# An antibody Fv against an archaeal translation elongation factor-like protein

The starting design was an antibody Fv set against the strands and loops of an archaeal translation elongation factor-like protein. All structures and outcomes here were computed, and none came from an assay.

Target sequence: MSGEAVGRVFAYFKNVNVAAVELVAPLSVGDRIRITGATTDIEMTVDSMEIDRVPIESATAGQSVGLLVPERVRTNDQVSMA

Starting heavy and light chains: VH: QVQLVQSGAEVKKPGSSVKVSCKASGGISRNSVISWVRQAPGQGLEWMGWIYRADGTTNYAQKFQGRVIITADESSNTAYMELNSLKSEDTAVYYCAKEIDDGGPSLFFYFILALDIWGQGTMVTVSS VL: DIVLTQTPLSLPVSLGDQASISCRSSQSHVRINGDSDFHWYLQKPGQSPKLLIYKASNRASGVPDRFSGSGSGTDFTLKISRVEAEDLGVYFCSQGSPTLQLTFGAGTKLELK

Structure prediction before any mutation:
Amino acid sequence: MSGEAVGRVFAYFKNVNVAAVELVAPLSVGDRIRITGATTDIEMTVDSMEIDRVPIESATAGQSVGLLVPERVRTNDQVSMA
Amino acid sequence: QVQLVQSGAEVKKPGSSVKVSCKASGGISRNSVISWVRQAPGQGLEWMGWIYRADGTTNYAQKFQGRVIITADESSNTAYMELNSLKSEDTAVYYCAKEIDDGGPSLFFYFILALDIWGQGTMVTVSS
Amino acid sequence: DIVLTQTPLSLPVSLGDQASISCRSSQSHVRINGDSDFHWYLQKPGQSPKLLIYKASNRASGVPDRFSGSGSGTDFTLKISRVEAEDLGVYFCSQGSPTLQLTFGAGTKLELK
Repeated sequence: MSGEAVGRVFAYFKNVNVAAVELVAPLSVGDRIRITGATTDIEMTVDSMEIDRVPIESATAGQSVGLLVPERVRTNDQVSMA
Repeated sequence: QVQLVQSGAEVKKPGSSVKVSCKASGGISRNSVISWVRQAPGQGLEWMGWIYRADGTTNYAQKFQGRVIITADESSNTAYMELNSLKSEDTAVYYCAKEIDDGGPSLFFYFILALDIWGQGTMVTVSS
Repeated sequence: DIVLTQTPLSLPVSLGDQASISCRSSQSHVRINGDSDFHWYLQKPGQSPKLLIYKASNRASGVPDRFSGSGSGTDFTLKISRVEAEDLGVYFCSQGSPTLQLTFGAGTKLELK
């Protein structure tokens, strides 16, 4: 169901527009996600993911991924399935 | 060779704030990460947070979230750690330390969180 | 939160002894390339900590080869093949988390008998 929790933003790297996200559920390239917080409401497709600067196609709960985001997100923003 | 030189010892009253500086010399990379670590007298090491110098991104230990502010000034190669609402239990030596530089950012750059260069430490005493 | 448990907390030795210090983590963190985000430091009396071993087994620059690190997953060991006077002090292990948080063990004091 849409709205299911995927993860939490724990850092944002503004020079490259990358959100660092700790996952609580699986995530794959091609998934639709929503990132929400006090100042954030973004819906996007996961076009690419990295772990430790290595491109990956899928990740599981407990892993931390880098996601290219279309605009600024903030620490503690929530990531959910769209 | 990179060196980190910290500001001098401070004596503070409870409820006040302290701001410790950490000046880098010897060609520190803008992609460097600076951590702050404290050590109460006779105690172990306690990580407080880091700052990524290139863009000011910070990450704080949960214990210090809301009380610590870590900043960096690129023009002076200086990082700062500010700790607010001081209590006697904040009496400690505060260290800055450089994490190993992994070559810069991509979508999610690689930190190995090893602290290879340490400042000399700054004693902060909080007493009533 | 990661918890690092060092044993022993105090290790009395004679000069020339072998010494072995353990650190156990409450959770594994191995990077995608196989690196362990696990490190060892020595703090001599009155000094700042000094990096000894990084990524479980790599000696930092200037560290004598009598120091070796091993382990994987959650169990890590630092060994000193022949203790010298300059090796006395407190040894700390550390581990980085997937969210780039750093944790230290409580320390092991290496001291003369």

Numbering is sequential along each chain. Heavy CDR-H2 lay against target Y12 through N15, while CDR-H3 reached from target F13 to the E50–R53 loop. Light CDR-L1 held that loop at D52, and CDR-L3 met target F10, E22 and S64. Each variant was built on and compared with the template, the best design so far.

## Light I32R

Light I32 packed against target I51, D52 and V54, with a backbone hydrogen bond to D52. The predicted effect of I32R was weaker binding. Arginine kept that bond and touched target I51, V54 and I56, but these greasy neighbours probably suited its charge poorly.

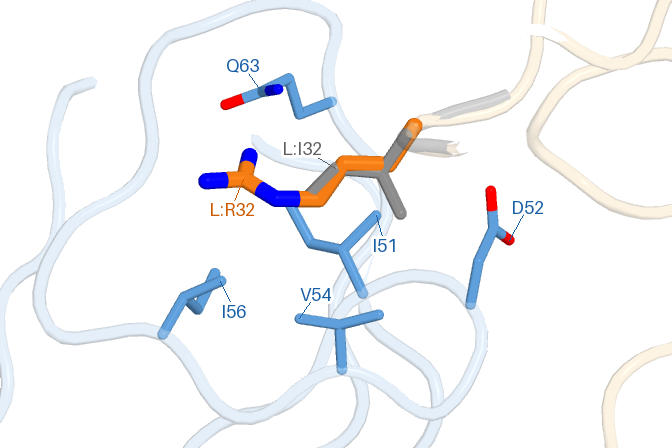
Light I32R near target I51, D52 and V54, with the old side chain gray, the new one orange and target residues blue. Throughout, dashed lines are the polar contacts of just the one model drawn; the text counts only contacts that most of the models share.

## Heavy A54G

Heavy A54, in CDR-H2, only grazed target N15. The A54G variant's predicted affinity was about the same. Glycine made a backbone hydrogen bond to target N15, and the missing methyl seemed to matter little. The template stood.

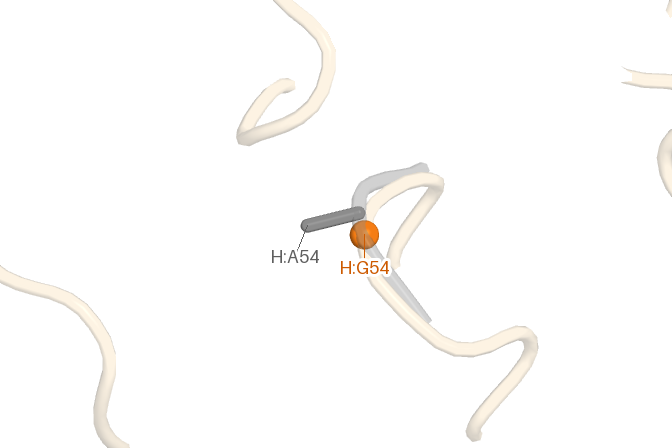
Heavy A54G, with no target residue close enough to draw.

## Heavy F108R

Heavy F108, in CDR-H3, lay against target G66 and hydrogen-bonded through its backbone to target E50. The predicted consequence of F108R was greatly weakened binding. The variant could not be placed on the target with confidence. A flexible, charged chain may have been a poor replacement for a ring at this partly hydrophobic site.

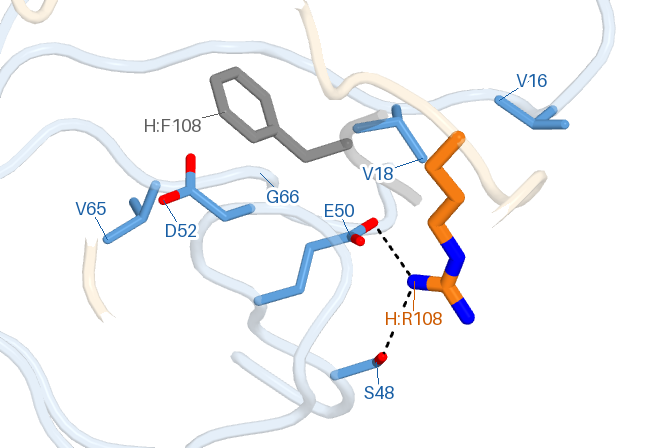
Heavy F108R near target V18, E50 and G66.

## Heavy N59F

Heavy N59, in CDR-H2, brushed target F10. Once N59F was introduced, the modelled interaction weakened. Phenylalanine also hardly reached target F10, so it apparently added bulk without useful packing.

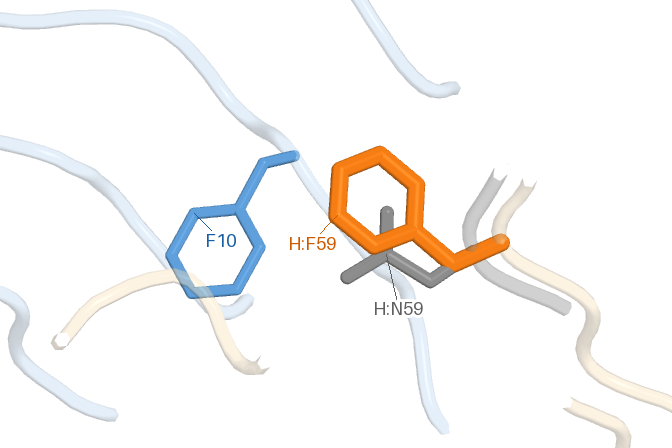
Heavy N59F beside target F10.

## Heavy N59I

The template still carried heavy N59, at the edge of target F10. The predicted effect of N59I was stronger binding. Isoleucine packed against target F10 and A11, suggesting that a compact, branched hydrophobe fitted where the larger ring had not. This variant became the template.

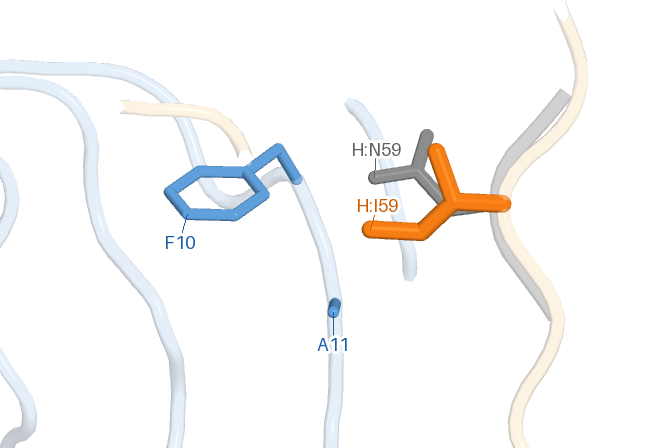
Heavy N59I beside target F10 and A11.

## Heavy F108Y

In the new template, heavy F108 rested on target F13 and V18. The F108Y variant's predicted affinity increased. Tyrosine kept both contacts, added target V16, E50 and R53, and hydrogen-bonded to E50. Heavy F109 also gained packing on target F10, S64 and V65. A ring with a polar tip probably suited this boundary between hydrophobic and charged residues. The substitution was carried forward.

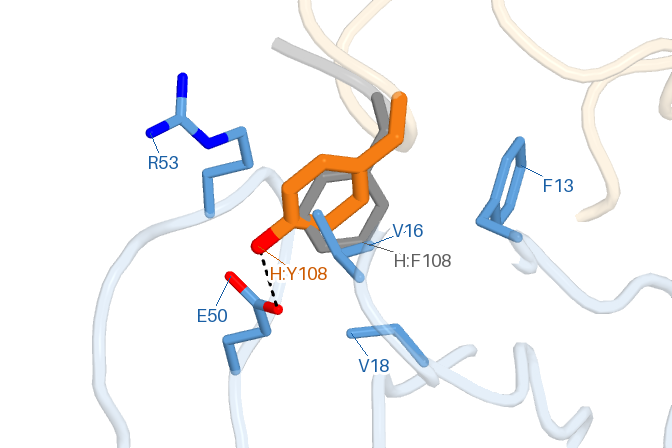
Heavy F108Y among target F13, V16, V18, E50 and R53.

## Heavy A54P/F109Y

Heavy A54 now made a backbone hydrogen bond to target N15, and heavy F109 packed on target F10, A20, S64, V65 and G66. The predicted consequence of A54P/F109Y was roughly preserved binding. Proline kept the backbone bond, but heavy Y109 merely skimmed target R53, and heavy Y108 lost its bond to target E50. These losses did not explain the level outcome. The template was unchanged.

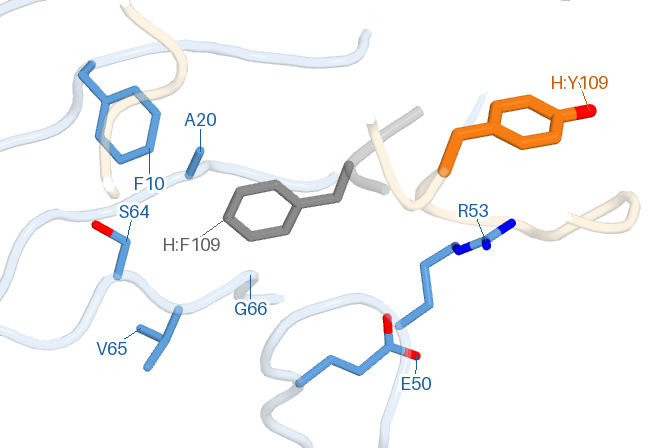
Heavy F109Y near target F10, A20, R53 and S64.

## Heavy I59V/Y108F

Heavy I59 covered target F10 and A11, while heavy Y108 spanned target F13, V16, V18, E50 and R53. With I59V/Y108F introduced, the modelled interaction weakened. Valine only grazed its two partners, and phenylalanine had faint contact with target V18, E50 and R53 and no hydrogen bond. Either the lost methyl or the lost hydroxyl could have contributed.

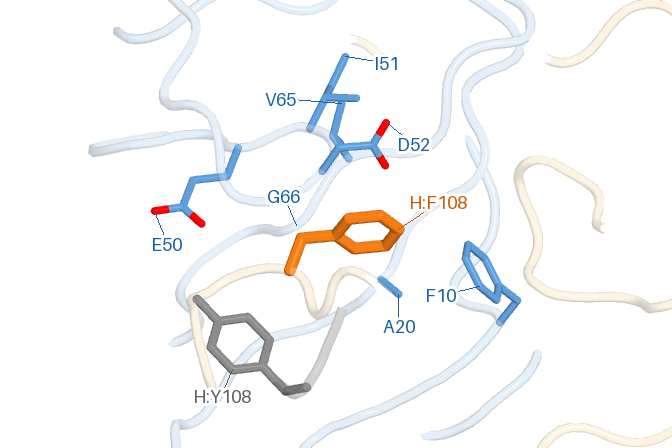
Heavy Y108F near target F10, E50 and G66, with the old binder laid onto the new pose.

## Light P98A

Light P98, in CDR-L3, hydrogen-bonded through its backbone to target S64. P98A was predicted to make binding neither stronger nor weaker. Alanine kept the bond, which evidently did not need the proline ring. The template retained proline.

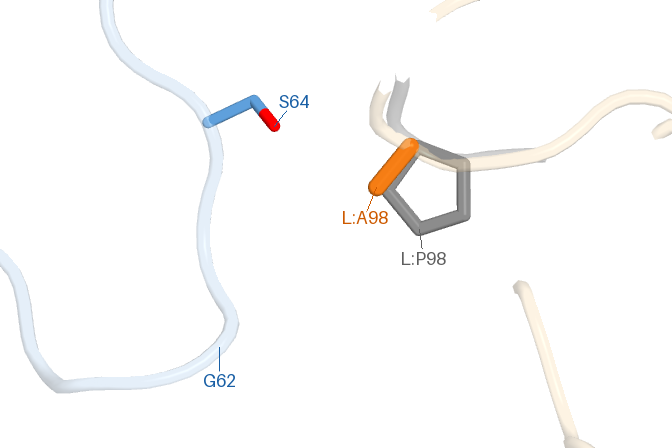
Light P98A near target G62 and S64.

## Heavy Y110R

Heavy Y110, in CDR-H3, lay against target D52. The Y110R variant's predicted affinity decreased. Despite the nearby acid, arginine found no lasting contact, and heavy Y108 lost its packing on target R53. The tyrosine ring may have helped seat CDR-H3 against this loop.

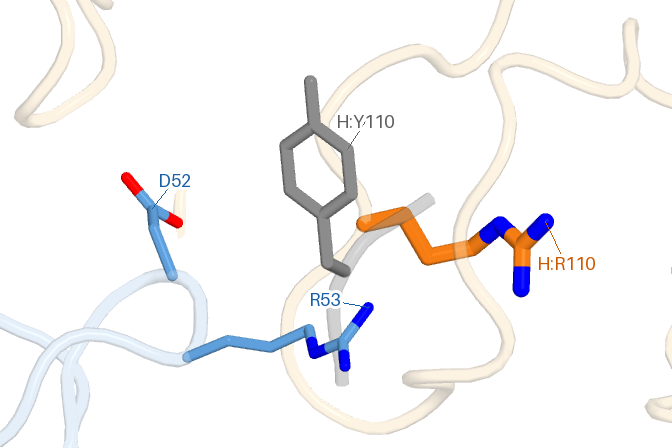
Heavy Y110R near target D52 and R53.

## Heavy I59N/Y108H

Heavy I59 sat on target F10 and A11, and heavy Y108 linked the target F13 patch to E50 and R53. The predicted consequence of I59N/Y108H was much weaker binding. Asparagine scarcely touched target F10, and histidine kept only target E50 and R53, without the hydrogen bond. Heavy D55 also stopped packing on target N15. Losing hydrophobic contact at both substituted sites was a plausible cause, though their shares could not be separated.

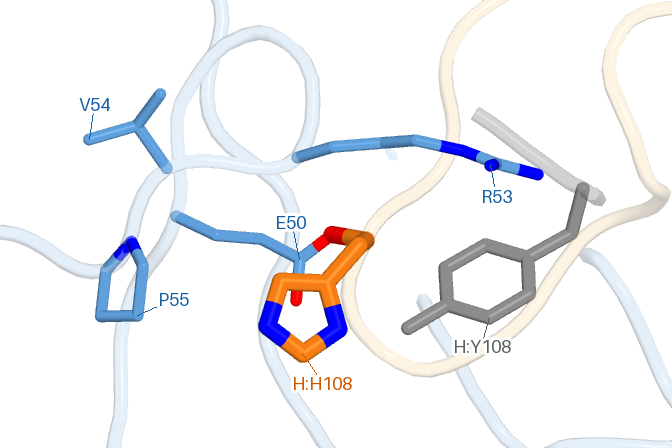
Heavy Y108H near target E50 and R53, with the old binder laid onto the new pose.

## Heavy Y110L

The template's heavy Y110 still leaned on target D52. Once Y110L was introduced, the modelled interaction weakened. Leucine made no stable contact, and heavy F111 came away from target F13. As with arginine, a neighbour suffered too, suggesting that the ring supported the loop's shape.

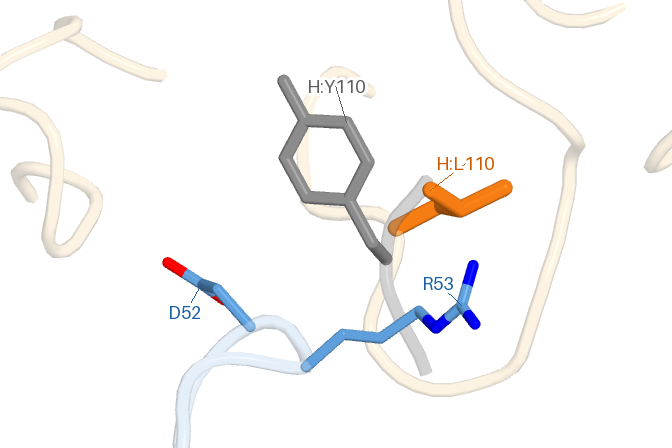
Heavy Y110L near target D52 and R53.

## Heavy Y108T/light L100I

Heavy Y108 packed from target F13 across to R53 and bonded to E50, while light L100 touched target F10. The predicted effect of the pair was weaker binding. Isoleucine still packed on target F10, but threonine only brushed target F13, V18, E50 and R53. Its shorter reach was the likelier cause, although neither substitution was tried alone.

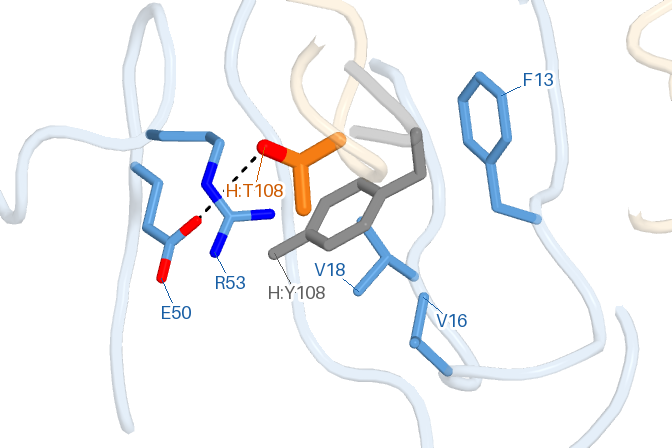
Heavy Y108T among target F13, V18, E50 and R53.

## Heavy I28L/light F38L

Neither heavy I28, in CDR-H1, nor light F38, in CDR-L1, made sustained contact with the target. The double variant's predicted affinity increased. Neither leucine made sustained contact either, and light I32 stopped packing on target D52, so the contacts did not explain the gain. An indirect effect on loop shape was possible. Both substitutions entered the template.

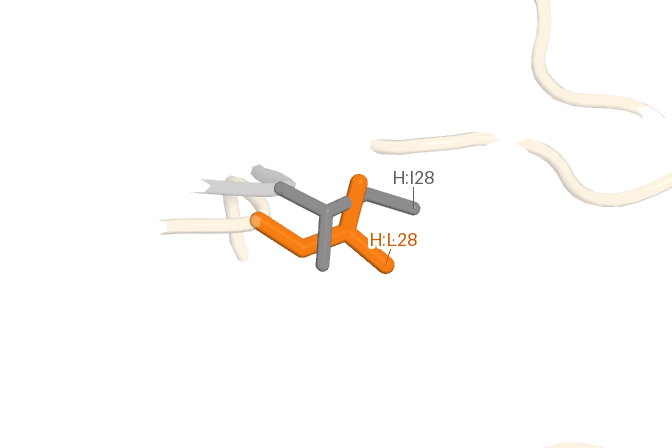
Heavy I28L, with no target residue close enough to draw.

## Heavy D55L

Heavy D55, in CDR-H2, packed against target F13, K14 and N15 and hydrogen-bonded to the K14 backbone. The predicted consequence of D55L was sharply weakened binding. Leucine touched target F13 and V16 and bonded to K14 only between backbones, while heavy Y52 lost target F13. The small carboxylate probably matched this polar turn in a way that a hydrophobe could not.

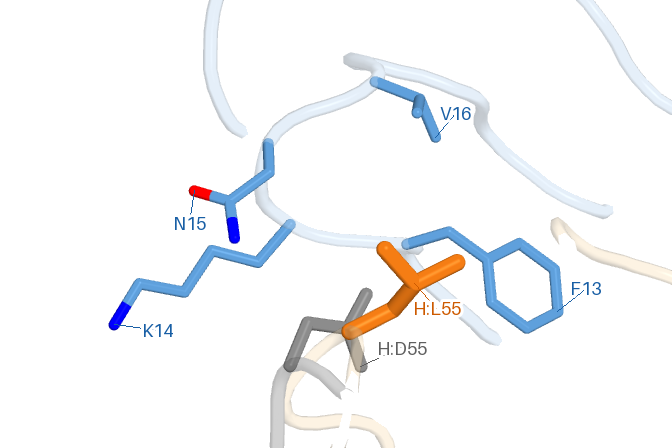
Heavy D55L beside target F13, K14, N15 and V16.

## Heavy I59A/L107I

Heavy I59 packed on target F10 and A11, and heavy L107, in CDR-H3, on target R53. With I59A/L107I introduced, the modelled interaction weakened greatly. Alanine had no consistent contact, and isoleucine hardly met target R53. Lost packing at either site, or both, could have been responsible.

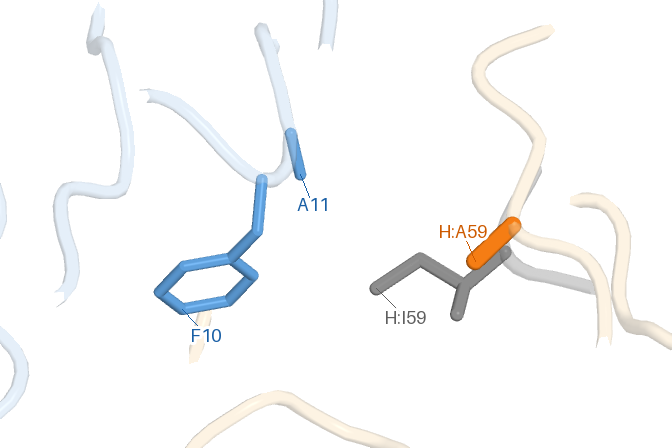
Heavy I59A near target F10 and A11.

## The final design

The best design carried heavy I28L/N59I/F108Y and light F38L. It was predicted to bind far better than the start, with a confidently modelled interface. Here heavy Y108 hydrogen-bonded to target R53 rather than E50.

Final heavy and light chains: VH: QVQLVQSGAEVKKPGSSVKVSCKASGGLSRNSVISWVRQAPGQGLEWMGWIYRADGTTIYAQKFQGRVIITADESSNTAYMELNSLKSEDTAVYYCAKEIDDGGPSLYFYFILALDIWGQGTMVTVSS VL: DIVLTQTPLSLPVSLGDQASISCRSSQSHVRINGDSDLHWYLQKPGQSPKLLIYKASNRASGVPDRFSGSGSGTDFTLKISRVEAEDLGVYFCSQGSPTLQLTFGAGTKLELK

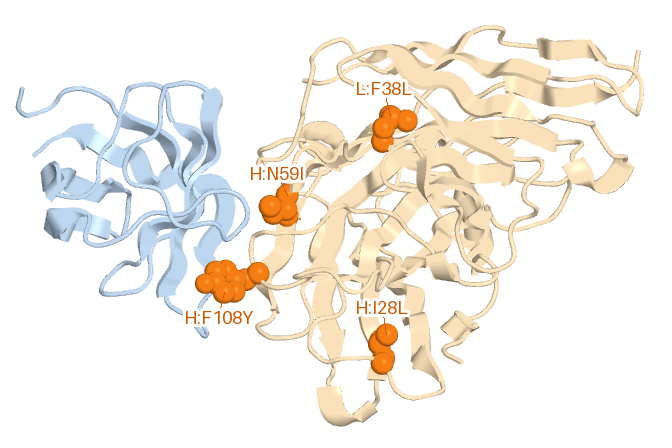
The final complex, with the target pale blue, the binder pale orange and the side chains that differ from the start as orange spheres.

## What this target wants from a binder

The predictions favored hydrophobic cover over target F10 and F13, bordered by polar contacts. Heavy 59 did best as isoleucine, packing on target F10 and A11. Heavy 108 did best as tyrosine, joining target F13, V16 and V18 to the charged loop. Heavy Y52, T57, F109 and F111 and light T99 and L100 completed the cover, though their individual worth was not established.

At the edges, the predictions favored aspartate at heavy 55 for the target K14 turn, tyrosine at heavy 110 against target D52, and isoleucine at light 32 beside target I51 and V54. Light R31 formed a salt bridge with target D52 but was never varied. Heavy 54 and light 98 bonded through their backbones and tolerated the replacements tried.

The predictions argued against arginine at light 32, heavy 108 or heavy 110, leucine at heavy 55 or 110, and phenylalanine at heavy 59. Smaller side chains at heavy 59 and 108 also fared worse, though they were tried in combination with other substitutions.